# Fitting a minibinder to CtsR

The binder covers a largely helical surface of a CtsR family transcriptional regulator from Clostridia. Hydrophobic side chains fill the middle of this patch, and charged and polar ones line its edges.

Target sequence: MIGDHHSEGNEEVKSISDRIEEAILGLIEEQDGSCQIVRNVMAAEMRVTPSQITYVLSTRFTYEQGFLVESRRGGSGFVRIKRIPYSDVTEYLMQLVRSMPDSLTQHDVYILVSGMKNDEIVSERIARIFFSVLSDRSLFRLANPLRDEVRSDIFKTILTSLAAQGGAL

The starting design is a three-helix minibinder of 71 residues: MSEYEQYLENLLRKYGGNRAALEALLQALEPFIEEFADDRRQQRAFSERLRILQIYLRRAIEALEEEEEEQ

The binder's first helix runs along target Asp153, Thr157 and Ser161. Its second covers target Ile129, Phe130 and Val133, and its third meets target Ile158 and Leu162. Every structure and binding outcome here comes from computation, and nothing has been measured. Each round mutates the working design, meaning the best design so far.

## Round 1: Y4H, E35D and Q43M

What do Y4H, E35D and Q43M do to predicted affinity? They lower it, so the starting design stays.

In the binder's first helix, Tyr4 lies against target Thr160, Ser161 and Ala164 and hydrogen-bonds to Ser161, whereas histidine merely touches Ser161. Binder Asp35 keeps the salt bridge to target Arg125 but no longer reaches Ile126. Met43 trades a hydrogen bond to the target backbone for contact with Leu162 and Gln165. The shorter side chains at 4 and 35 may cover too little surface.

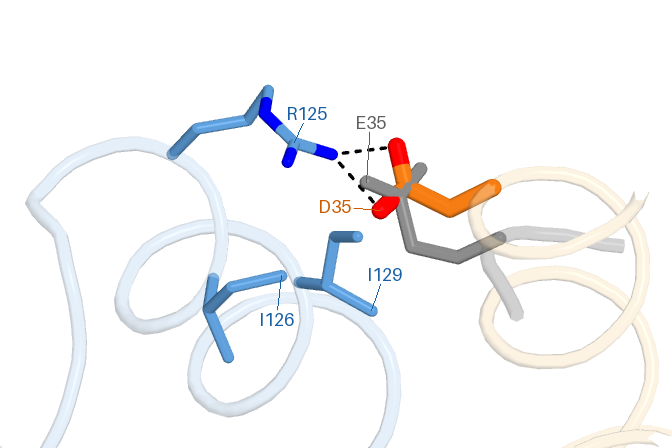
E35D beside target Arg125, Ile126 and Ile129, with the old side chain gray, the new one orange and target residues blue. Dashes in these pictures mark polar contacts in a single prediction; a bond that most other predictions lack is treated as absent in the text.

## Round 2: Y15K and F36I

Do Y15K and F36I cost us anything in predicted binding? Yes, a great deal, and both are dropped.

Binder Tyr15 rests on target Val150 and hydrogen-bonds to Asp153, while Phe36, in the binder's loop, touches target Ile126 and Leu169. The variant cannot be placed reliably, so its contacts are unknown. Lysine might seem a natural partner for aspartate, but losing aromatic rings at both ends of the interface may outweigh any attraction.

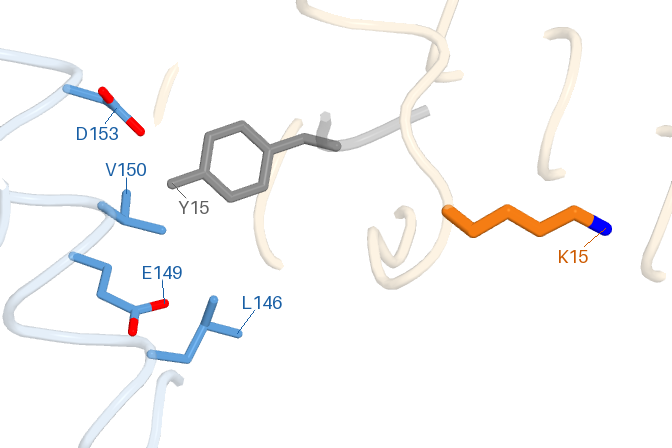
Y15K laid onto the earlier design's pose, near target Leu146, Glu149, Val150 and Asp153.

## Round 3: Y7I, Y15F and E35K

Do Y7I, Y15F and E35K raise, lower or preserve modelled binding? They lower it sharply and are discarded.

No dependable pose emerges. The mutations remove the hydroxyls with which binder Tyr7 and Tyr15 can bond to target Thr157 and Asp153, and they put a positive charge where Glu35 pairs with target Arg125. Any of these could contribute.

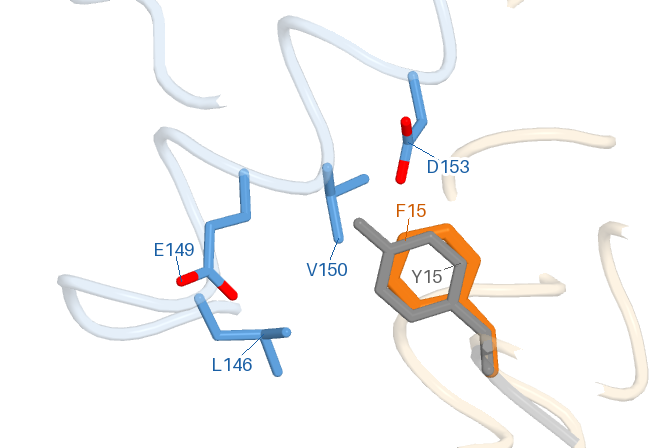
Y15F with target Leu146, Glu149, Val150 and Asp153.

## Round 4: A37P and A63E

True or false: with A37P and A63E, is the binder predicted to bind less well than the working design? False; it is predicted to bind better, and both mutations carry forward.

Neither position contacts the target steadily, before or after. Elsewhere, binder Arg49 gains contact with target Ser161, while binder Tyr4 loses its hold there. The contacts do not explain the gain. Proline may stiffen the loop after the second helix, and glutamate may suit the third helix's surface.

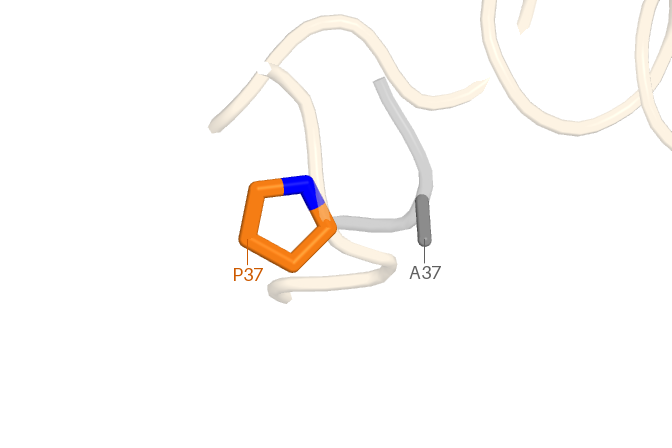
A37P, with no target residue close enough to be drawn.

## Round 5: Y7F and L50I

What do Y7F and L50I do to computed affinity? They lower it, and neither is kept.

Binder Phe7 lies against target Lys156 and Thr157 but cannot make tyrosine's hydrogen bond to Thr157. In the third helix, Leu50 meets hydrophobic target Ile158, whereas isoleucine meets polar Ser161. The whole binder shifts, and its Phe46 also leaves Ile158. The missing bond and the altered fit are both plausible causes.

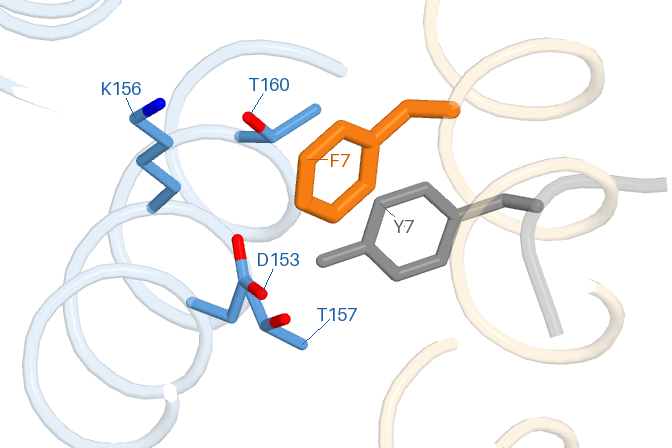
Y7F among target Asp153, Lys156, Thr157 and Thr160.

## Round 6: L29F and F32L

Do L29F and F32L cost any predicted binding? Yes, it weakens, and the working design stands.

Phe32, in the binder's second helix, nestles among target Ile129, Phe130, Val133 and Ile158. Leucine there loses Val133. Binder Leu29 only grazes target Ile158, and its replacement meets Thr157 instead. Moving the ring along the helix probably leaves the hydrophobic centre less well filled.

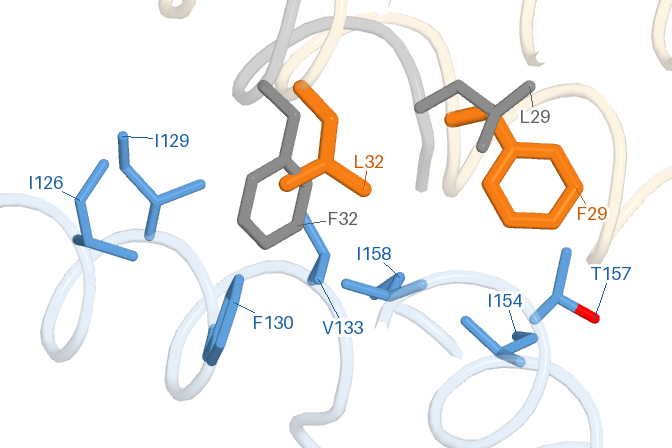
F32L and L29F against target Ile129, Phe130, Val133, Thr157 and Ile158.

## Round 7: Q43M and F46G

Do Q43M and F46G raise, lower or preserve expected binding? They roughly preserve it, and without a gain they are not adopted.

Binder Phe46 covers target Ile158, Ser161 and Leu162, while glycine offers only a backbone hydrogen bond to Gln165. Met43 gives up glutamine's contact with that same target residue. Binder Tyr4 regains its bond to target Ser161, which may compensate, or the ring at 46 may matter less than its contacts suggest.

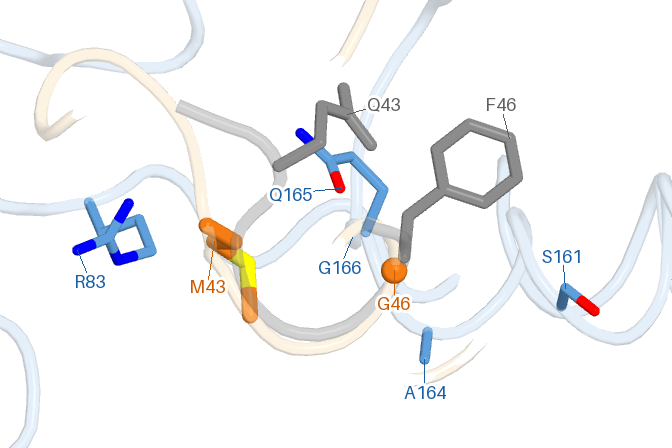
F46G and Q43M near target Ser161, Ala164 and Gln165, with the old binder laid onto the new pose.

## Round 8: Y7H, L11A and E35D

True or false: do Y7H, L11A and E35D leave predicted binding weaker than the working design's? True, and they are set aside.

Binder His7 loses tyrosine's bond to target Thr157 and only brushes Lys156 and Thr160. Ala11 falls short of target Asp153, which leucine touches. Asp35 holds target Arg125 through a backbone hydrogen bond in place of the salt bridge. All three side chains shrink, which probably loosens the fit despite a new salt bridge between binder Glu3 and target Arg98.

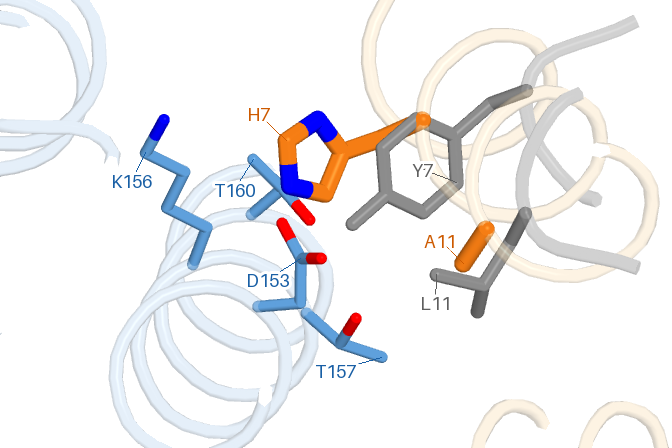
Y7H and L11A facing target Asp153, Lys156, Thr157 and Thr160.

## Round 9: F36M and R44K

What do F36M and R44K do to modelled affinity? Nothing meaningful, so the working design is unchanged.

Methionine in the binder's loop rests on target Ile126, as phenylalanine does, suggesting that a flexible hydrophobic chain can stand in for the ring. Position 44, in the third helix, has no lasting target contact with either side chain.

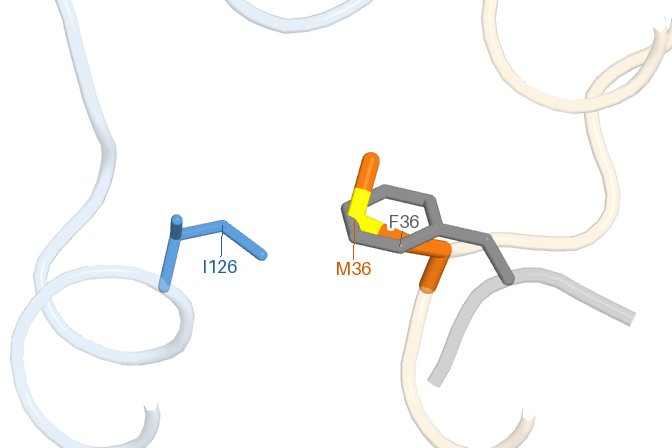
F36M next to target Ile126.

## Round 10: E35K, F46L and R49N

Do E35K, F46L and R49N cost us anything in computed binding? Yes, the loss is large, and none is retained.

Binder Lys35 still touches target Ile129 but replaces the salt bridge to Arg125 with a backbone hydrogen bond, bringing like charges together. Leu46 loses target Ile158, and Asn49 only skims target Ser161 and Ala164, which arginine covers. Since glycine at 46 is tolerated in round 7, the charge reversal and the shortened residue 49 are the likelier causes.

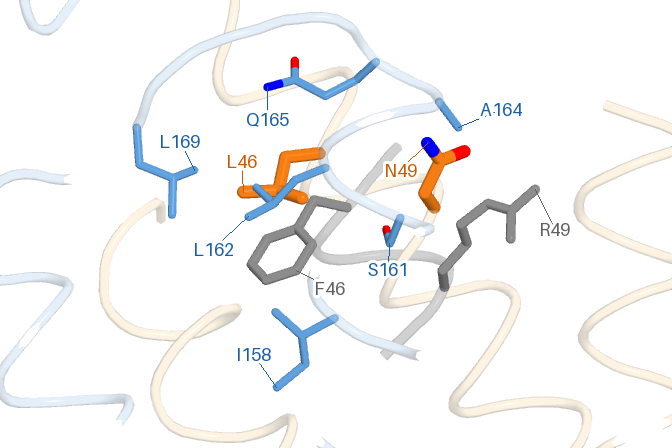
F46L and R49N near target Ile158, Ser161, Leu162, Ala164 and Gln165.

## Round 11: Y4T, Y7R and L25R

Do Y4T, Y7R and L25R raise, lower or preserve predicted binding? They lower it greatly and are rejected.

The variant has no trustworthy placement. In the working design, Tyr4 only grazes target Ser161, Tyr7 bonds to target Thr157, and Leu25 sits on target Ile154. Putting charged arginine into that hydrophobic contact on the second helix is a likely problem, though the round does not isolate it.

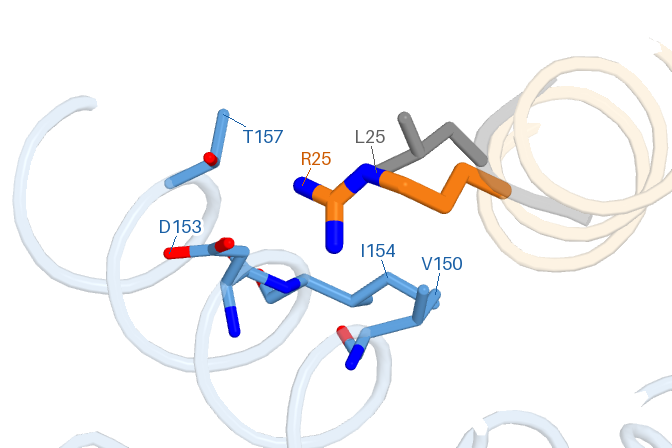
L25R laid onto the earlier design's pose, beside target Val150, Asp153, Ile154 and Thr157.

## Round 12: K14P and F32M

True or false: with K14P and F32M, does expected binding fall below the working design's? True, by a wide margin, so neither stays.

Again the model cannot settle on a pose. Proline removes binder Lys14's salt bridge to target Asp153 and may distort the first helix. Methionine replaces the ring that sits among target Ile129, Phe130, Val133 and Ile158. Either could be damaging.

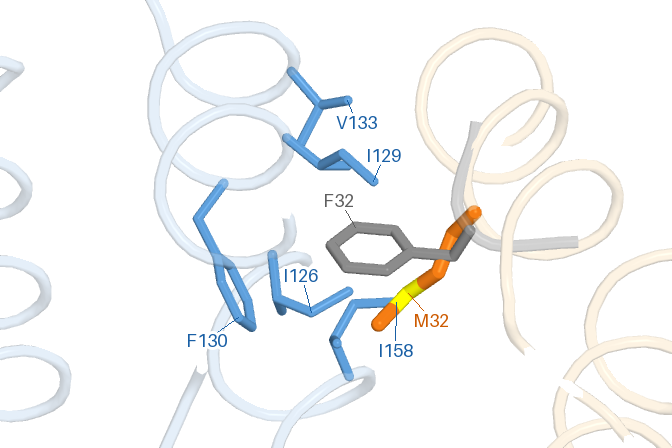
F32M laid onto the earlier design's pose, among target Ile126, Ile129, Phe130, Val133 and Ile158.

## Round 13: L11F and Q43R

What do L11F and Q43R do to predicted affinity? It holds about steady, and the working design remains.

Binder Phe11 adds target Val150 and Ile154 to leucine's contact with Asp153. However, binder Tyr7 leaves target Thr157, binder Ala28 leaves Ile154, and Arg43 drops glutamine's contact with target Gln165. The larger ring may gain surface at its neighbours' expense.

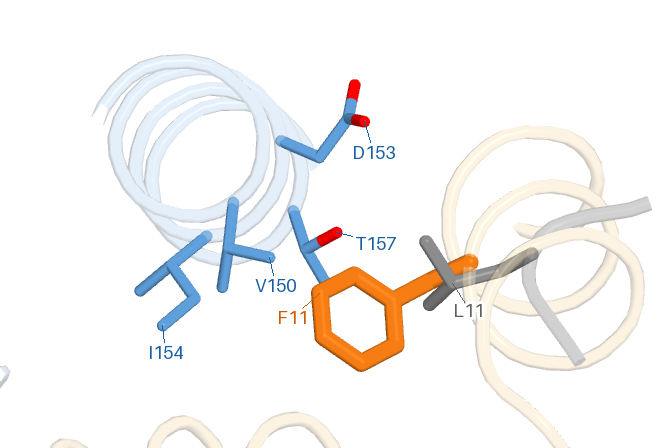
L11F against target Val150, Asp153, Ile154 and Thr157.

## Round 14: A28F and Q42S

Do A28F and Q42S cost any modelled binding? Yes, it drops steeply, and both are left behind.

Binder Ala28 touches target Ile154, and phenylalanine adds Val133 and Ile158. Gln42 scarcely reaches target Glu64, while serine makes a backbone hydrogen bond to target Gln165. These added contacts do not explain the loss. Binder Leu50 does leave Ile158, so a bulky ring at 28 may crowd a closely fitted region.

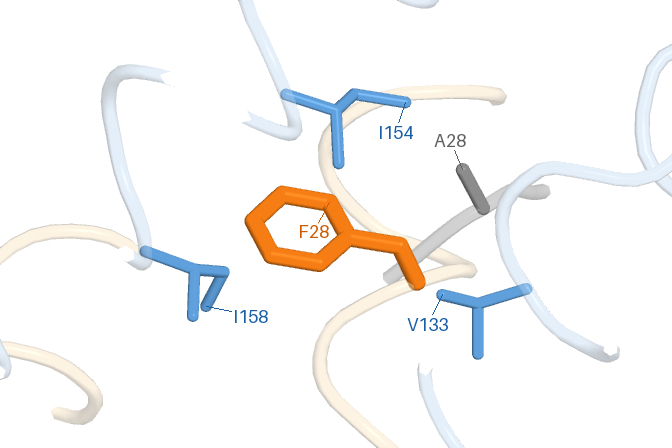
A28F facing target Val133, Ile154 and Ile158.

## Round 15: K14R and E35Q

Do K14R and E35Q raise, lower or preserve computed binding? They more or less preserve it and are not carried forward.

Binder Arg14 maintains the salt bridge to target Asp153. Gln35 loses its salt bridge yet still lies along target Arg125, Ile126 and Ile129. Length may therefore matter more than negative charge at 35, consistent with the poorer variants containing aspartate.

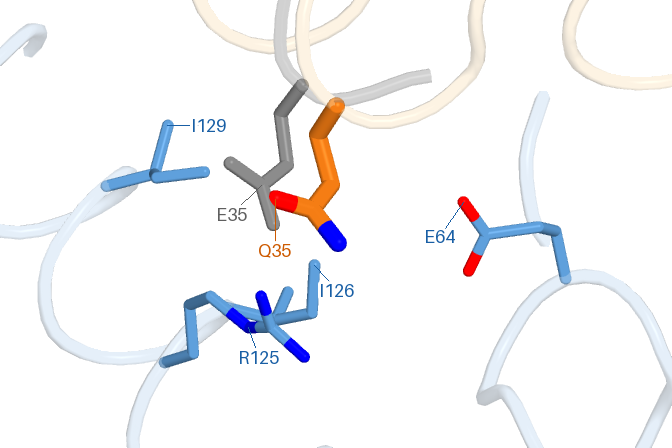
E35Q with target Glu64, Arg125, Ile126 and Ile129.

## Round 16: Y4E and Y7R

True or false: do Y4E and Y7R weaken predicted binding relative to the working design? False; they strengthen it in the model, and this variant becomes the working design.

Where binder Tyr4 only grazes target Ser161, glutamate hydrogen-bonds to it and touches Ala164. Arg7 exchanges tyrosine's bond to target Thr157 for a salt bridge with Asp153, lying along Lys156 and Thr157. Long charged chains seem to suit this polar edge. Y7R also appears in round 11, which points to its companions as the trouble there.

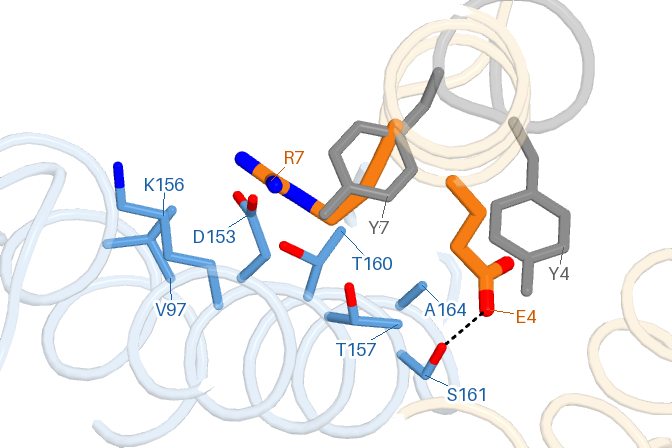
Y7R and Y4E along target Asp153, Lys156, Thr157, Ser161 and Ala164.

## Round 17: F36M, Q43V and L53Q

What do F36M, Q43V and L53Q do to expected affinity? They raise it, and all three are kept.

In the third helix, Gln53 hydrogen-bonds to target Ser161, which leucine hardly reaches. Met36 keeps target Ile126 and exchanges target Tyr63 and Glu64 for Arg125 and Leu169. Val43 just brushes target Leu169, where glutamine has no steady contact. Because F36M changes little in round 9, the new hydrogen bond is an appealing but unproven explanation. The gain comes even though binder Arg7 loses its salt bridge.

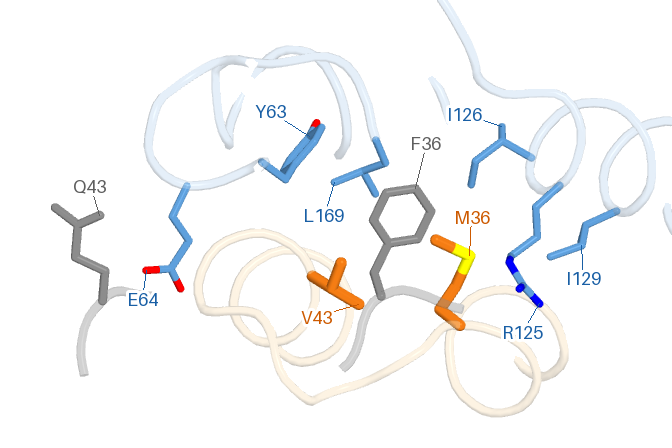
F36M and Q43V near target Tyr63, Glu64, Arg125, Ile126 and Leu169.

## The resulting design

The best design comes from round 17 and carries Y4E, Y7R, F36M, A37P, Q43V, L53Q and A63E. It is predicted to bind far better than the start, with a confidently modelled interface.

Final sequence: MSEEEQRLENLLRKYGGNRAALEALLQALEPFIEEMPDDRRQVRAFSERLRIQQIYLRRAIEELEEEEEEQ

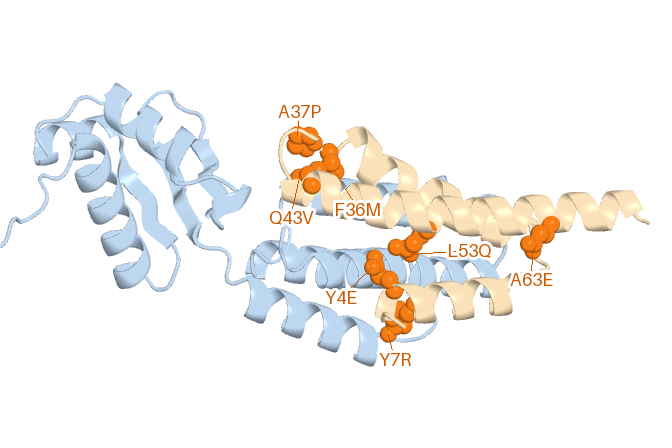
The final complex, with the target pale blue, the binder pale orange and side chains that differ from the start as orange spheres.

## What this target wants from a binder

At the centre, the predictions favor a close hydrophobic fit: binder Phe32 among target Ile129, Phe130, Val133 and Ile158, binder Leu25 and a small Ala28 on target Ile154, and binder Leu50 on Ile158. Methionine or phenylalanine at 36 covers target Ile126.

At the edges, they favor polar partners. Target Asp153 pairs with binder Tyr15 and a positive residue at 14, and target Ser161 with binder Glu4 and Gln53. Binder Arg7 ends up bonded to target Thr160, and glutamate or glutamine at 35 suits target Arg125. Binder Pro37 and Glu63 help as a pair, perhaps indirectly, while positions 43 and 44 look permissive.

The predictions disfavor variants with charge at binder position 25, bulk at 28, proline at 14, no ring at 32, no tyrosine at 15, or lysine or aspartate at 35. Each of these arrives alongside other mutations, so its individual cost remains an inference.